# A minibinder against type III pantothenate kinase

The surface this minibinder covered on type III pantothenate kinase from Gammaproteobacteria centred on a proline-containing helix and the strand and loops beside it. Basic side chains lay along one edge of the site, and a loop rich in leucine and proline along another. All structures and effects described here came from a prediction model, and real binding may differ.

Target sequence: MPEARLLIDIGNSRVKWLWARGVELDLDSAGVGDPGAFEQACRARGGARPSAVLVASVAGAARTARIADFCAGLWDVGPMLLSAQAESRGVRNGYAEPERLGVDRWLAIVGAVHHHGKPAVVWDLGTAATLDAVDGTGQHLGGWILPGPTTMLESLGRRTTLRAALQLDPLQPGPLCAVEPGRNTADAIRGGVLAAQVGALRRFLGQLAGRIGQAPRLVVTGGAAPMVTPMLSTGLGVEFTADPWLVFRGMALV

Starting binder, 85 residues: MKLSKDAKEFVRVSFKEMTNELYARGLITEEEKKEFHEFIDEDTEESYALANAFLFGYLGIGDDKEEYERLAKVVREVIRRRRRR

The two are predicted to dock like this:
Amino acid sequence: MPEARLLIDIGNSRVKWLWARGVELDLDSAGVGDPGAFEQACRARGGARPSAVLVASVAGAARTARIADFCAGLWDVGPMLLSAQAESRGVRNGYAEPERLGVDRWLAIVGAVHHHGKPAVVWDLGTAATLDAVDGTGQHLGGWILPGPTTMLESLGRRTTLRAALQLDPLQPGPLCAVEPGRNTADAIRGGVLAAQVGALRRFLGQLAGRIGQAPRLVVTGGAAPMVTPMLSTGLGVEFTADPWLVFRGMALV
Amino acid sequence: MKLSKDAKEFVRVSFKEMTNELYARGLITEEEKKEFHEFIDEDTEESYALANAFLFGYLGIGDDKEEYERLAKVVREVIRRRRRR
Repeated sequence: MPEARLLIDIGNSRVKWLWARGVELDLDSAGVGDPGAFEQACRARGGARPSAVLVASVAGAARTARIADFCAGLWDVGPMLLSAQAESRGVRNGYAEPERLGVDRWLAIVGAVHHHGKPAVVWDLGTAATLDAVDGTGQHLGGWILPGPTTMLESLGRRTTLRAALQLDPLQPGPLCAVEPGRNTADAIRGGVLAAQVGALRRFLGQLAGRIGQAPRLVVTGGAAPMVTPMLSTGLGVEFTADPWLVFRGMALV
Repeated sequence: MKLSKDAKEFVRVSFKEMTNELYARGLITEEEKKEFHEFIDEDTEESYALANAFLFGYLGIGDDKEEYERLAKVVREVIRRRRRR
């Protein structure tokens, strides 16, 4: 049995982690939180030492260093900081300078091709929303970056406006699939954010249709996906494959 | 219309992530963590609608510790009310 490795995805908003043996993810070990929550989870596991610590980070140096220093202090294991490659697992990086592609995007693309096939479009609905396409030969065609759904909401409001926009009365939740022009501020904000996210997806797919030559598998991931994907399935009829673990699947292939 | 299997998977996974974070922050007990997981595992349209509403709040909180406390209180209250029905 392969020894267990600790996989850590350090985002600008949250740290996510899980343990893996080879390519098999231990989903019951998965956690999310701030760096303190990560540290508590590692100590609660009894300090079991991983054979390696792999880090994918798009966060600032201080947050990355804190996580790395913790792992070194607890286990005397120096973490491996992952980066985007020119090629991996039959996927060729389409960025003019491959190392400049965000590591999370690269890992999601590699994970998507390996686990879901090609051609593929990866839609990561995180703090940033990203779209990346891979054609049937494994060539990454590039992608788009825009603010994610939560970032768009934050840009429009502060605490009070955000609460009104989200309708945080759980006994009377707001509509999941509001595509009509809103007739109150909350519906207008929610609908506009959704329209922007789905509109970008539709434009991206349409613009690349000739280059891909066949319908790609749309693979969706990211912590904000629940804000958008109900609309895809109920209101817009867009087929997709859900993979909340996509970046980790790419990491496990390293 | 009903949520697709894939859309339900995102809600379920994200709700469990939210629950695990509330537990890690000390805002819910281990028993409550199990109750929250059981809530989403009911696999009903109502449980998914409620979970999605909680997730809209959760995903917007950022670093505001008081908002995490408020969220934990609201989720606990709603789940308890449903169990009494």

Each mutant was made from the best design so far, called the reference, and compared with it. Replacements were always in the binder, and residues numbered above 85 belong to the target.

## The N-terminal end, helix 1 and the edges of the site

D6Y was expected to weaken the complex. In helix 1, binder D6 lay against target F240, T241 and A242 and hydrogen-bonded to the A242 backbone. The tyrosine mutant could not be placed reliably on the target, perhaps because a long aromatic side chain could not reproduce the bond made by a short carboxylate.

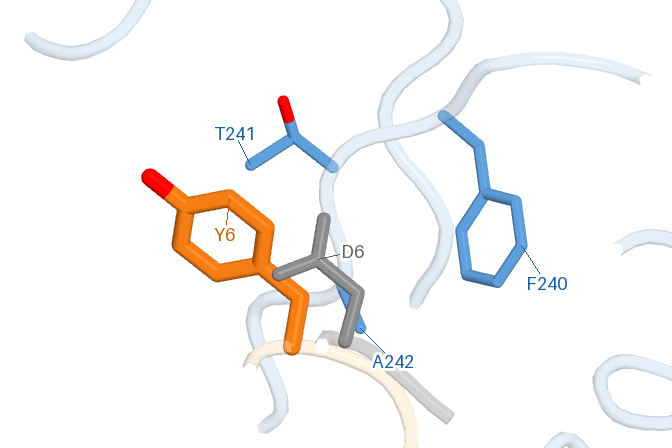
D6Y beside target F240, T241 and A242, with the old side chain in gray, the new one in orange and target residues in blue. In every panel, a dashed line is a polar contact in that particular model; only those that persist from model to model count as bonds in the text.

L50F roughly matched the reference in the prediction. Both leucine and phenylalanine at this helix 3 position rested on target P170, so the larger ring found no additional partner. Leucine was retained.

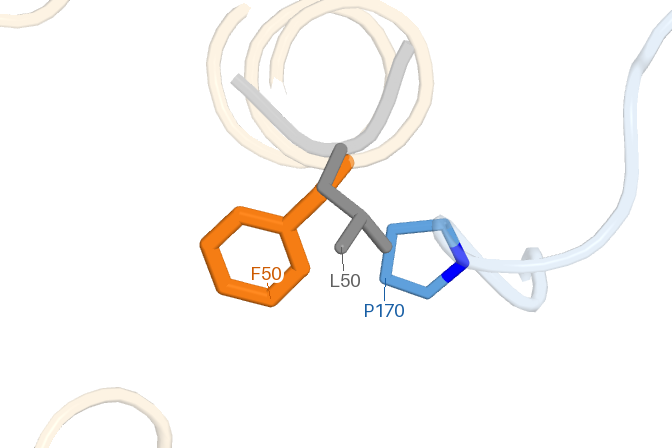
L50F next to target P170.

Predicted binding deteriorated after E17K/R81S. Binder E17 in helix 1 had formed a salt bridge with target K16 and touched target V32, while binder R81 in helix 4 had leaned on L171. The mutant's placement was uncertain. A lysine facing another lysine was a plausible source of repulsion, but neither replacement was tested alone.

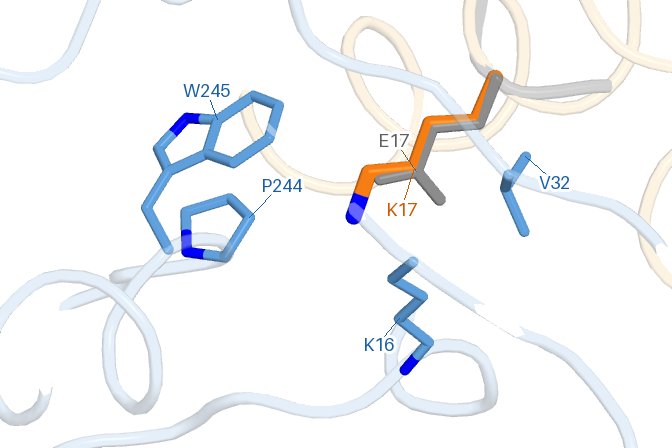
E17K with target K16, V32, P244 and W245.

K2V/L3E was expected to loosen the complex. In the binder's N-terminal loop, K2 only grazed target T234, whereas L3 sat against P230. No dependable bound arrangement emerged. Exchanging a nonpolar contact for a charge may have been costly, although the valine could also have contributed.

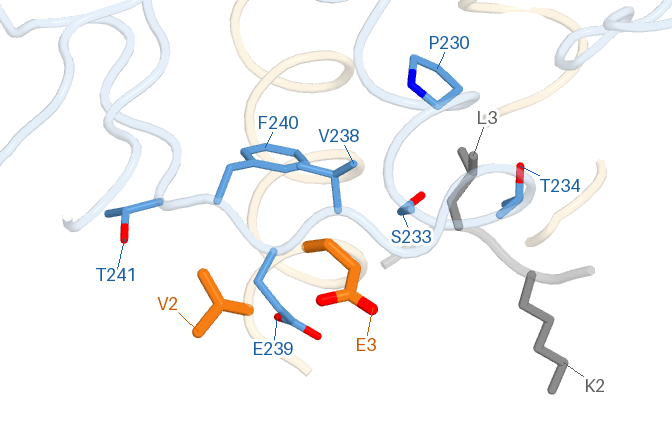
K2V/L3E laid onto the earlier design's pose, near target P230, S233, T234 and F240.

D6I underperformed the reference in the model. Isoleucine has no polar group to take over the aspartate's hydrogen bond to target A242, and this mutant, like the tyrosine one, lacked a trustworthy pose. Both results suggested that hydrophobic bulk was a poor substitute for that bond.

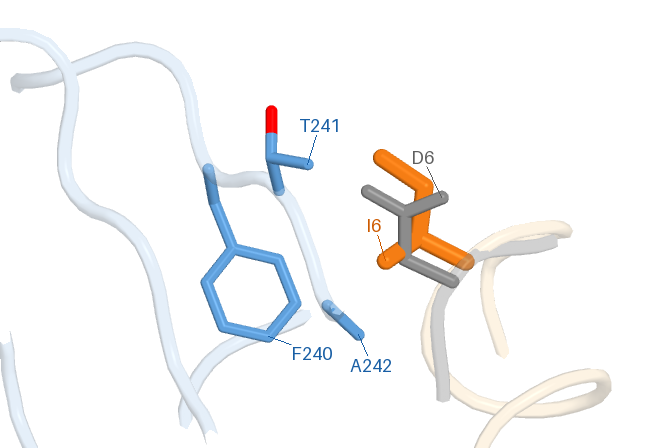
D6I beside target F240, T241 and A242.

## Positions 59 and 60 of helix 3

Modelled binding remained comparable after L59P. Binder L59 had contacted target G223 and M227, and proline met T150 and A224 instead. Elsewhere, binder M1 picked up C177 and binder F56 picked up L168. Proline usually strains a helix, and the new contacts may have offset such a cost. The starting design remained the reference.

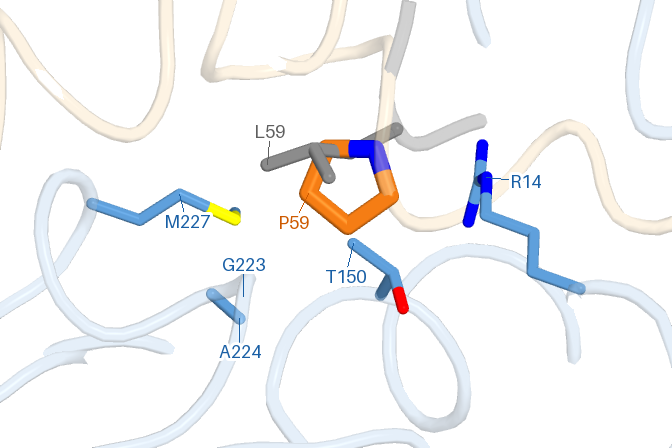
L59P among target R14, T150, G223, A224 and M227.

G60L was expected to strengthen the complex. With no side chain, binder G60 had scarcely reached target E154, while leucine settled against T150 and L153 on a target helix. The gain probably came from covering nonpolar surface that glycine had left open. This mutant became the reference.

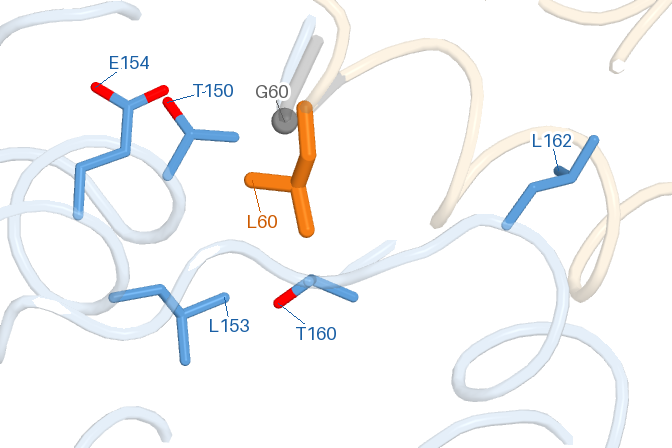
G60L with target T150, L153, E154, T160 and L162.

## Helix 1 and the target loop around A242

D6Y, now alongside G60L, fell far short of the reference in the prediction. This time the tyrosine could be placed: it kept the contacts with target F240, T241 and A242 but lacked the backbone hydrogen bond. Binder F10 also lost its contact with F240, while binder M1 gained one with C177. This supported the inference that position 6 needed its polar bond, and the ring may also have disturbed neighbouring packing.

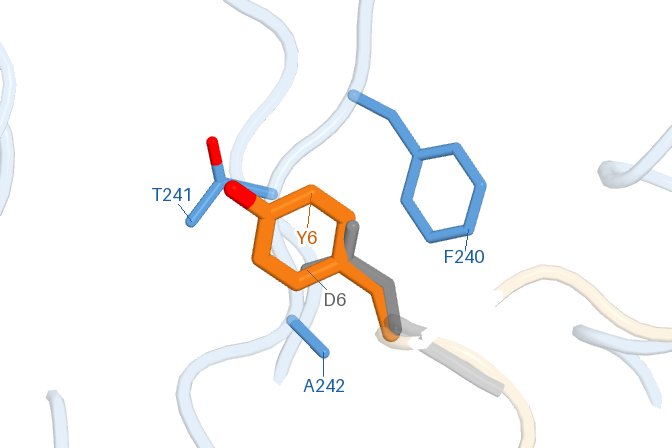
D6Y in the G60L background, with target F240, T241 and A242.

Computed binding stayed about the same after E9R. Binder E9 had touched target P244. Arginine reached A242 as well, but brought its positive charge close to R249. The extra packing and the repulsion may have cancelled, and glutamate was kept.

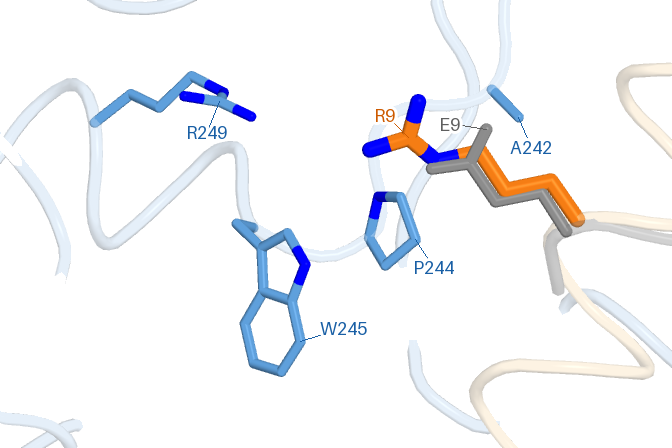
E9R near target A242, P244, W245 and R249.

## The contact face of helix 3

A53R was expected to tighten the complex. Binder A53 had only brushed target A165 and L166, whereas arginine extended to P173 and L176 in the proline-rich loop. No salt bridge appeared, so its reach probably mattered more than its charge. Elsewhere, a backbone hydrogen bond formed between binder L60 and target R163, and one between binder Y58 and target R14 was lost. A53R joined G60L in the reference.

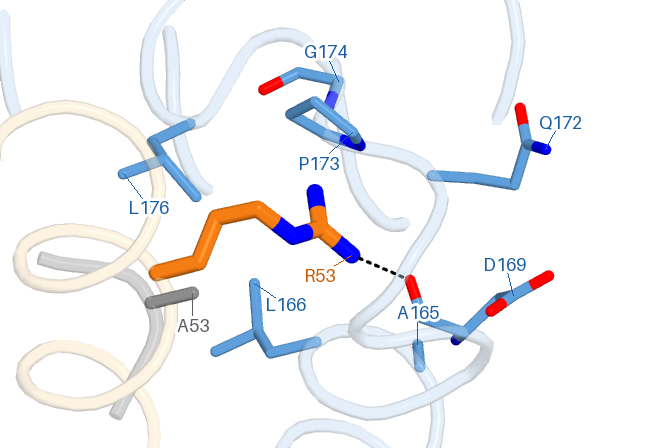
A53R with target A165, L166, P173, G174 and L176.

Y58V underperformed the reference by a wide margin in the model. The binder's tyrosine had still packed against target R14 and hydrogen-bonded to it, and the valine mutant had no reliable pose. An aromatic ring with a hydroxyl suits an arginine partner, and short, nonpolar valine was probably unable to supply either interaction.

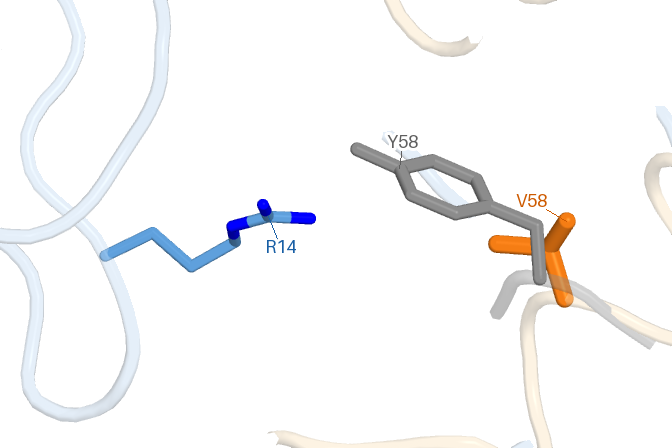
Y58V beside target R14.

Predicted binding improved after N52I/F56Y. Isoleucine kept the asparagine's contact with target L176 and added P230, both suitable partners for a nonpolar side chain. Binder F56 had touched L166, L176, C177, R190 and M227. Tyrosine kept the last two, met L168 and hydrogen-bonded to the M227 backbone, an option that phenylalanine's ring lacks.

Packing also shifted elsewhere: binder L60 reached target M227, binder V74 and E77 reached L171, and binder V78 left P170. Neither replacement was isolated, so the gain belonged to the pair, and both entered the reference.

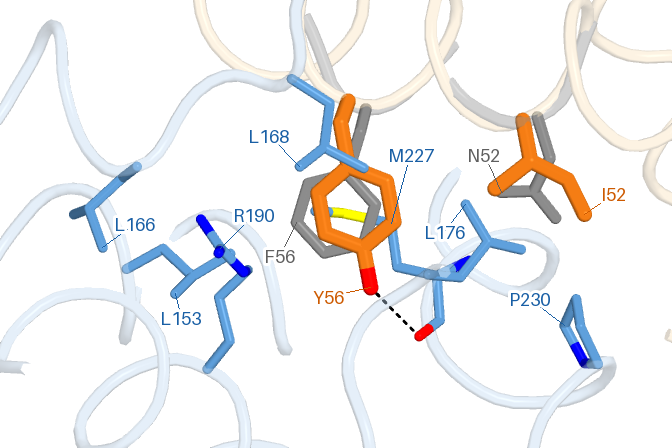
N52I/F56Y among target L166, L168, L176, R190, M227 and P230.

L59I was expected to weaken the complex. Leucine had rested on target M227, and isoleucine added T150, A224 and P226. Binder E21, Y58 and R81 also gained contacts, but binder F10 lost P226 and binder L60 lost M227. The branched side chain may have displaced its neighbours. However, proline had been tolerated here in the starting design, and the contacts did not fully explain the result.

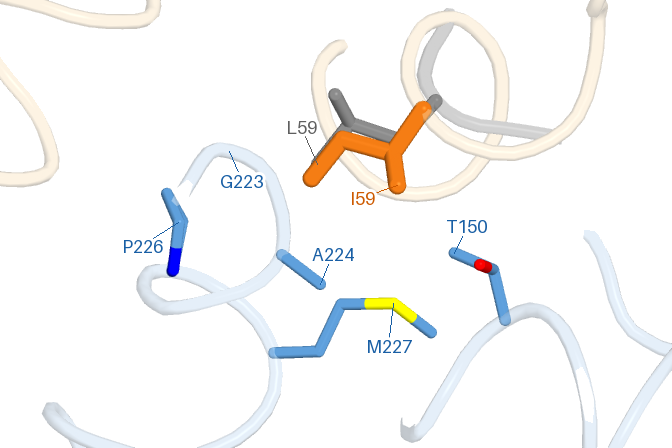
L59I with target T150, G223, A224, P226 and M227.

## The target surfaces around P226 and L166

S14T was computed to be about level with the reference. Binder S14 in helix 1 had made only glancing contact with target G223 and P226. Threonine, larger by a methyl group, packed against P226, and binder R81 regained L171. These additions apparently counted for little, and serine stayed.

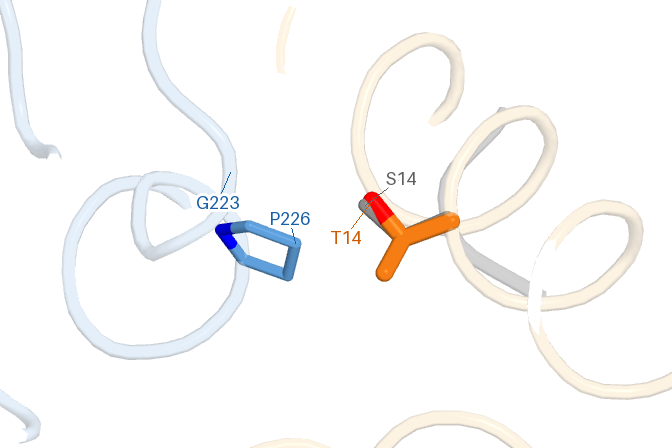
S14T near target G223 and P226.

Modelled binding deteriorated sharply after F10K. Binder F10 had occupied a largely nonpolar pocket lined by target V220, T221, A225, P226, T229, F240, A242 and P244. With lysine, the model found no convincing placement. Removing the ring and offering a charge to that pocket probably eliminated a main anchor.

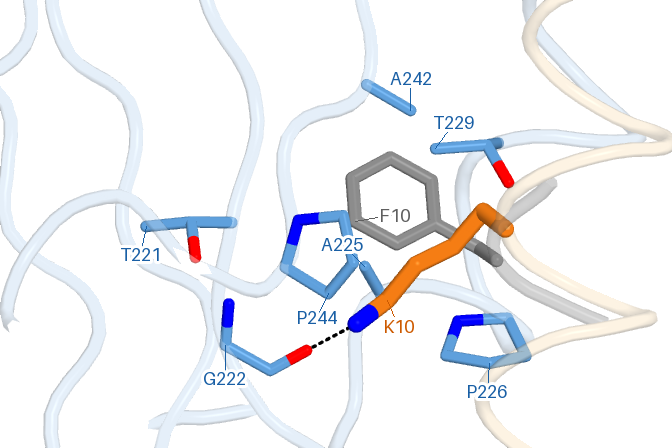
F10K among target T221, G222, A225, P226, T229, A242 and P244.

G57A was expected to leave the strength of the complex essentially unchanged. Glycine in helix 3 had just skimmed target Q167, while alanine touched L166. Nearby, binder F54 moved from P170 to L168, Y56 moved from L168 to L153, R53 lost P170, and L60 gained a backbone hydrogen bond with R158. The contacts seemed to have been redistributed without net benefit, and glycine was retained.

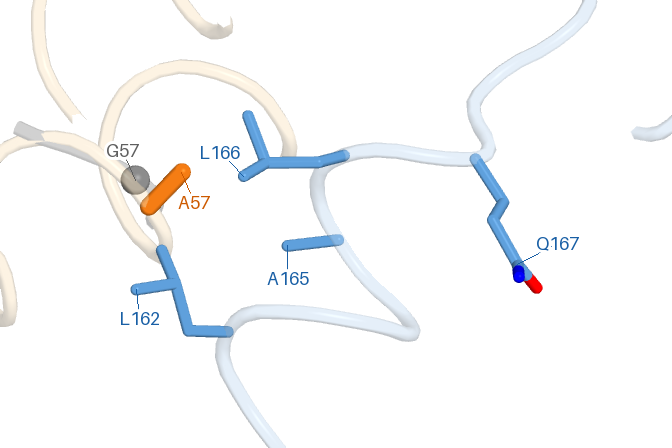
G57A with target L162, A165, L166 and Q167.

## The whole interface

The best design carried N52I/A53R/F56Y/G60L. It ranked far above the starting binder, and its interface was predicted with confidence.

Final binder: MKLSKDAKEFVRVSFKEMTNELYARGLITEEEKKEFHEFIDEDTEESYALAIRFLYGYLLIGDDKEEYERLAKVVREVIRRRRRR

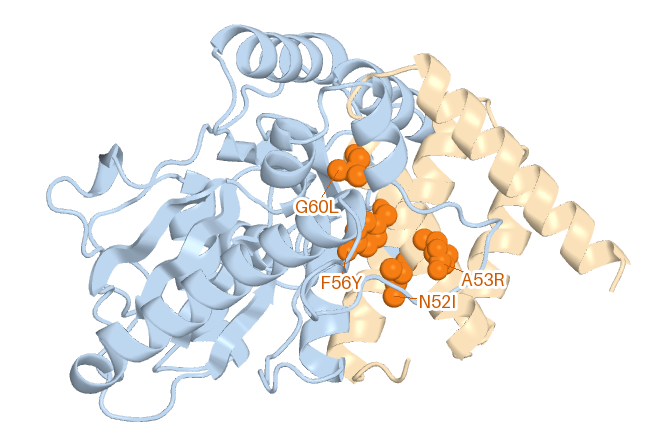
The final complex, with the target in pale blue, the binder in pale orange and the side chains of N52I/A53R/F56Y/G60L as orange spheres.

The predictions favored keeping three binder anchors: aromatic F10 in the nonpolar pocket, short, acidic D6 bonded to the target's A242 backbone, and Y58 against target R14. They also favored fuller packing along helix 3, with leucine at 60 against T150 and L153 and a long arginine at 53 along the proline-rich loop, where it hydrogen-bonded to the G174 backbone in the final model. Nonpolar I52 and hydrogen-bonding Y56 were favored as a pair. Binder positions 9, 14, 50 and 57 tolerated the replacements tried without benefiting from them.

The predictions argued against a charge at binder position 10, hydrophobic bulk at 6, a small aliphatic residue at 58 and isoleucine at 59. Less certainly, since the evidence came from double mutants, they also disfavored an acid at 3 beside target P230 and a positive charge at 17 facing target K16.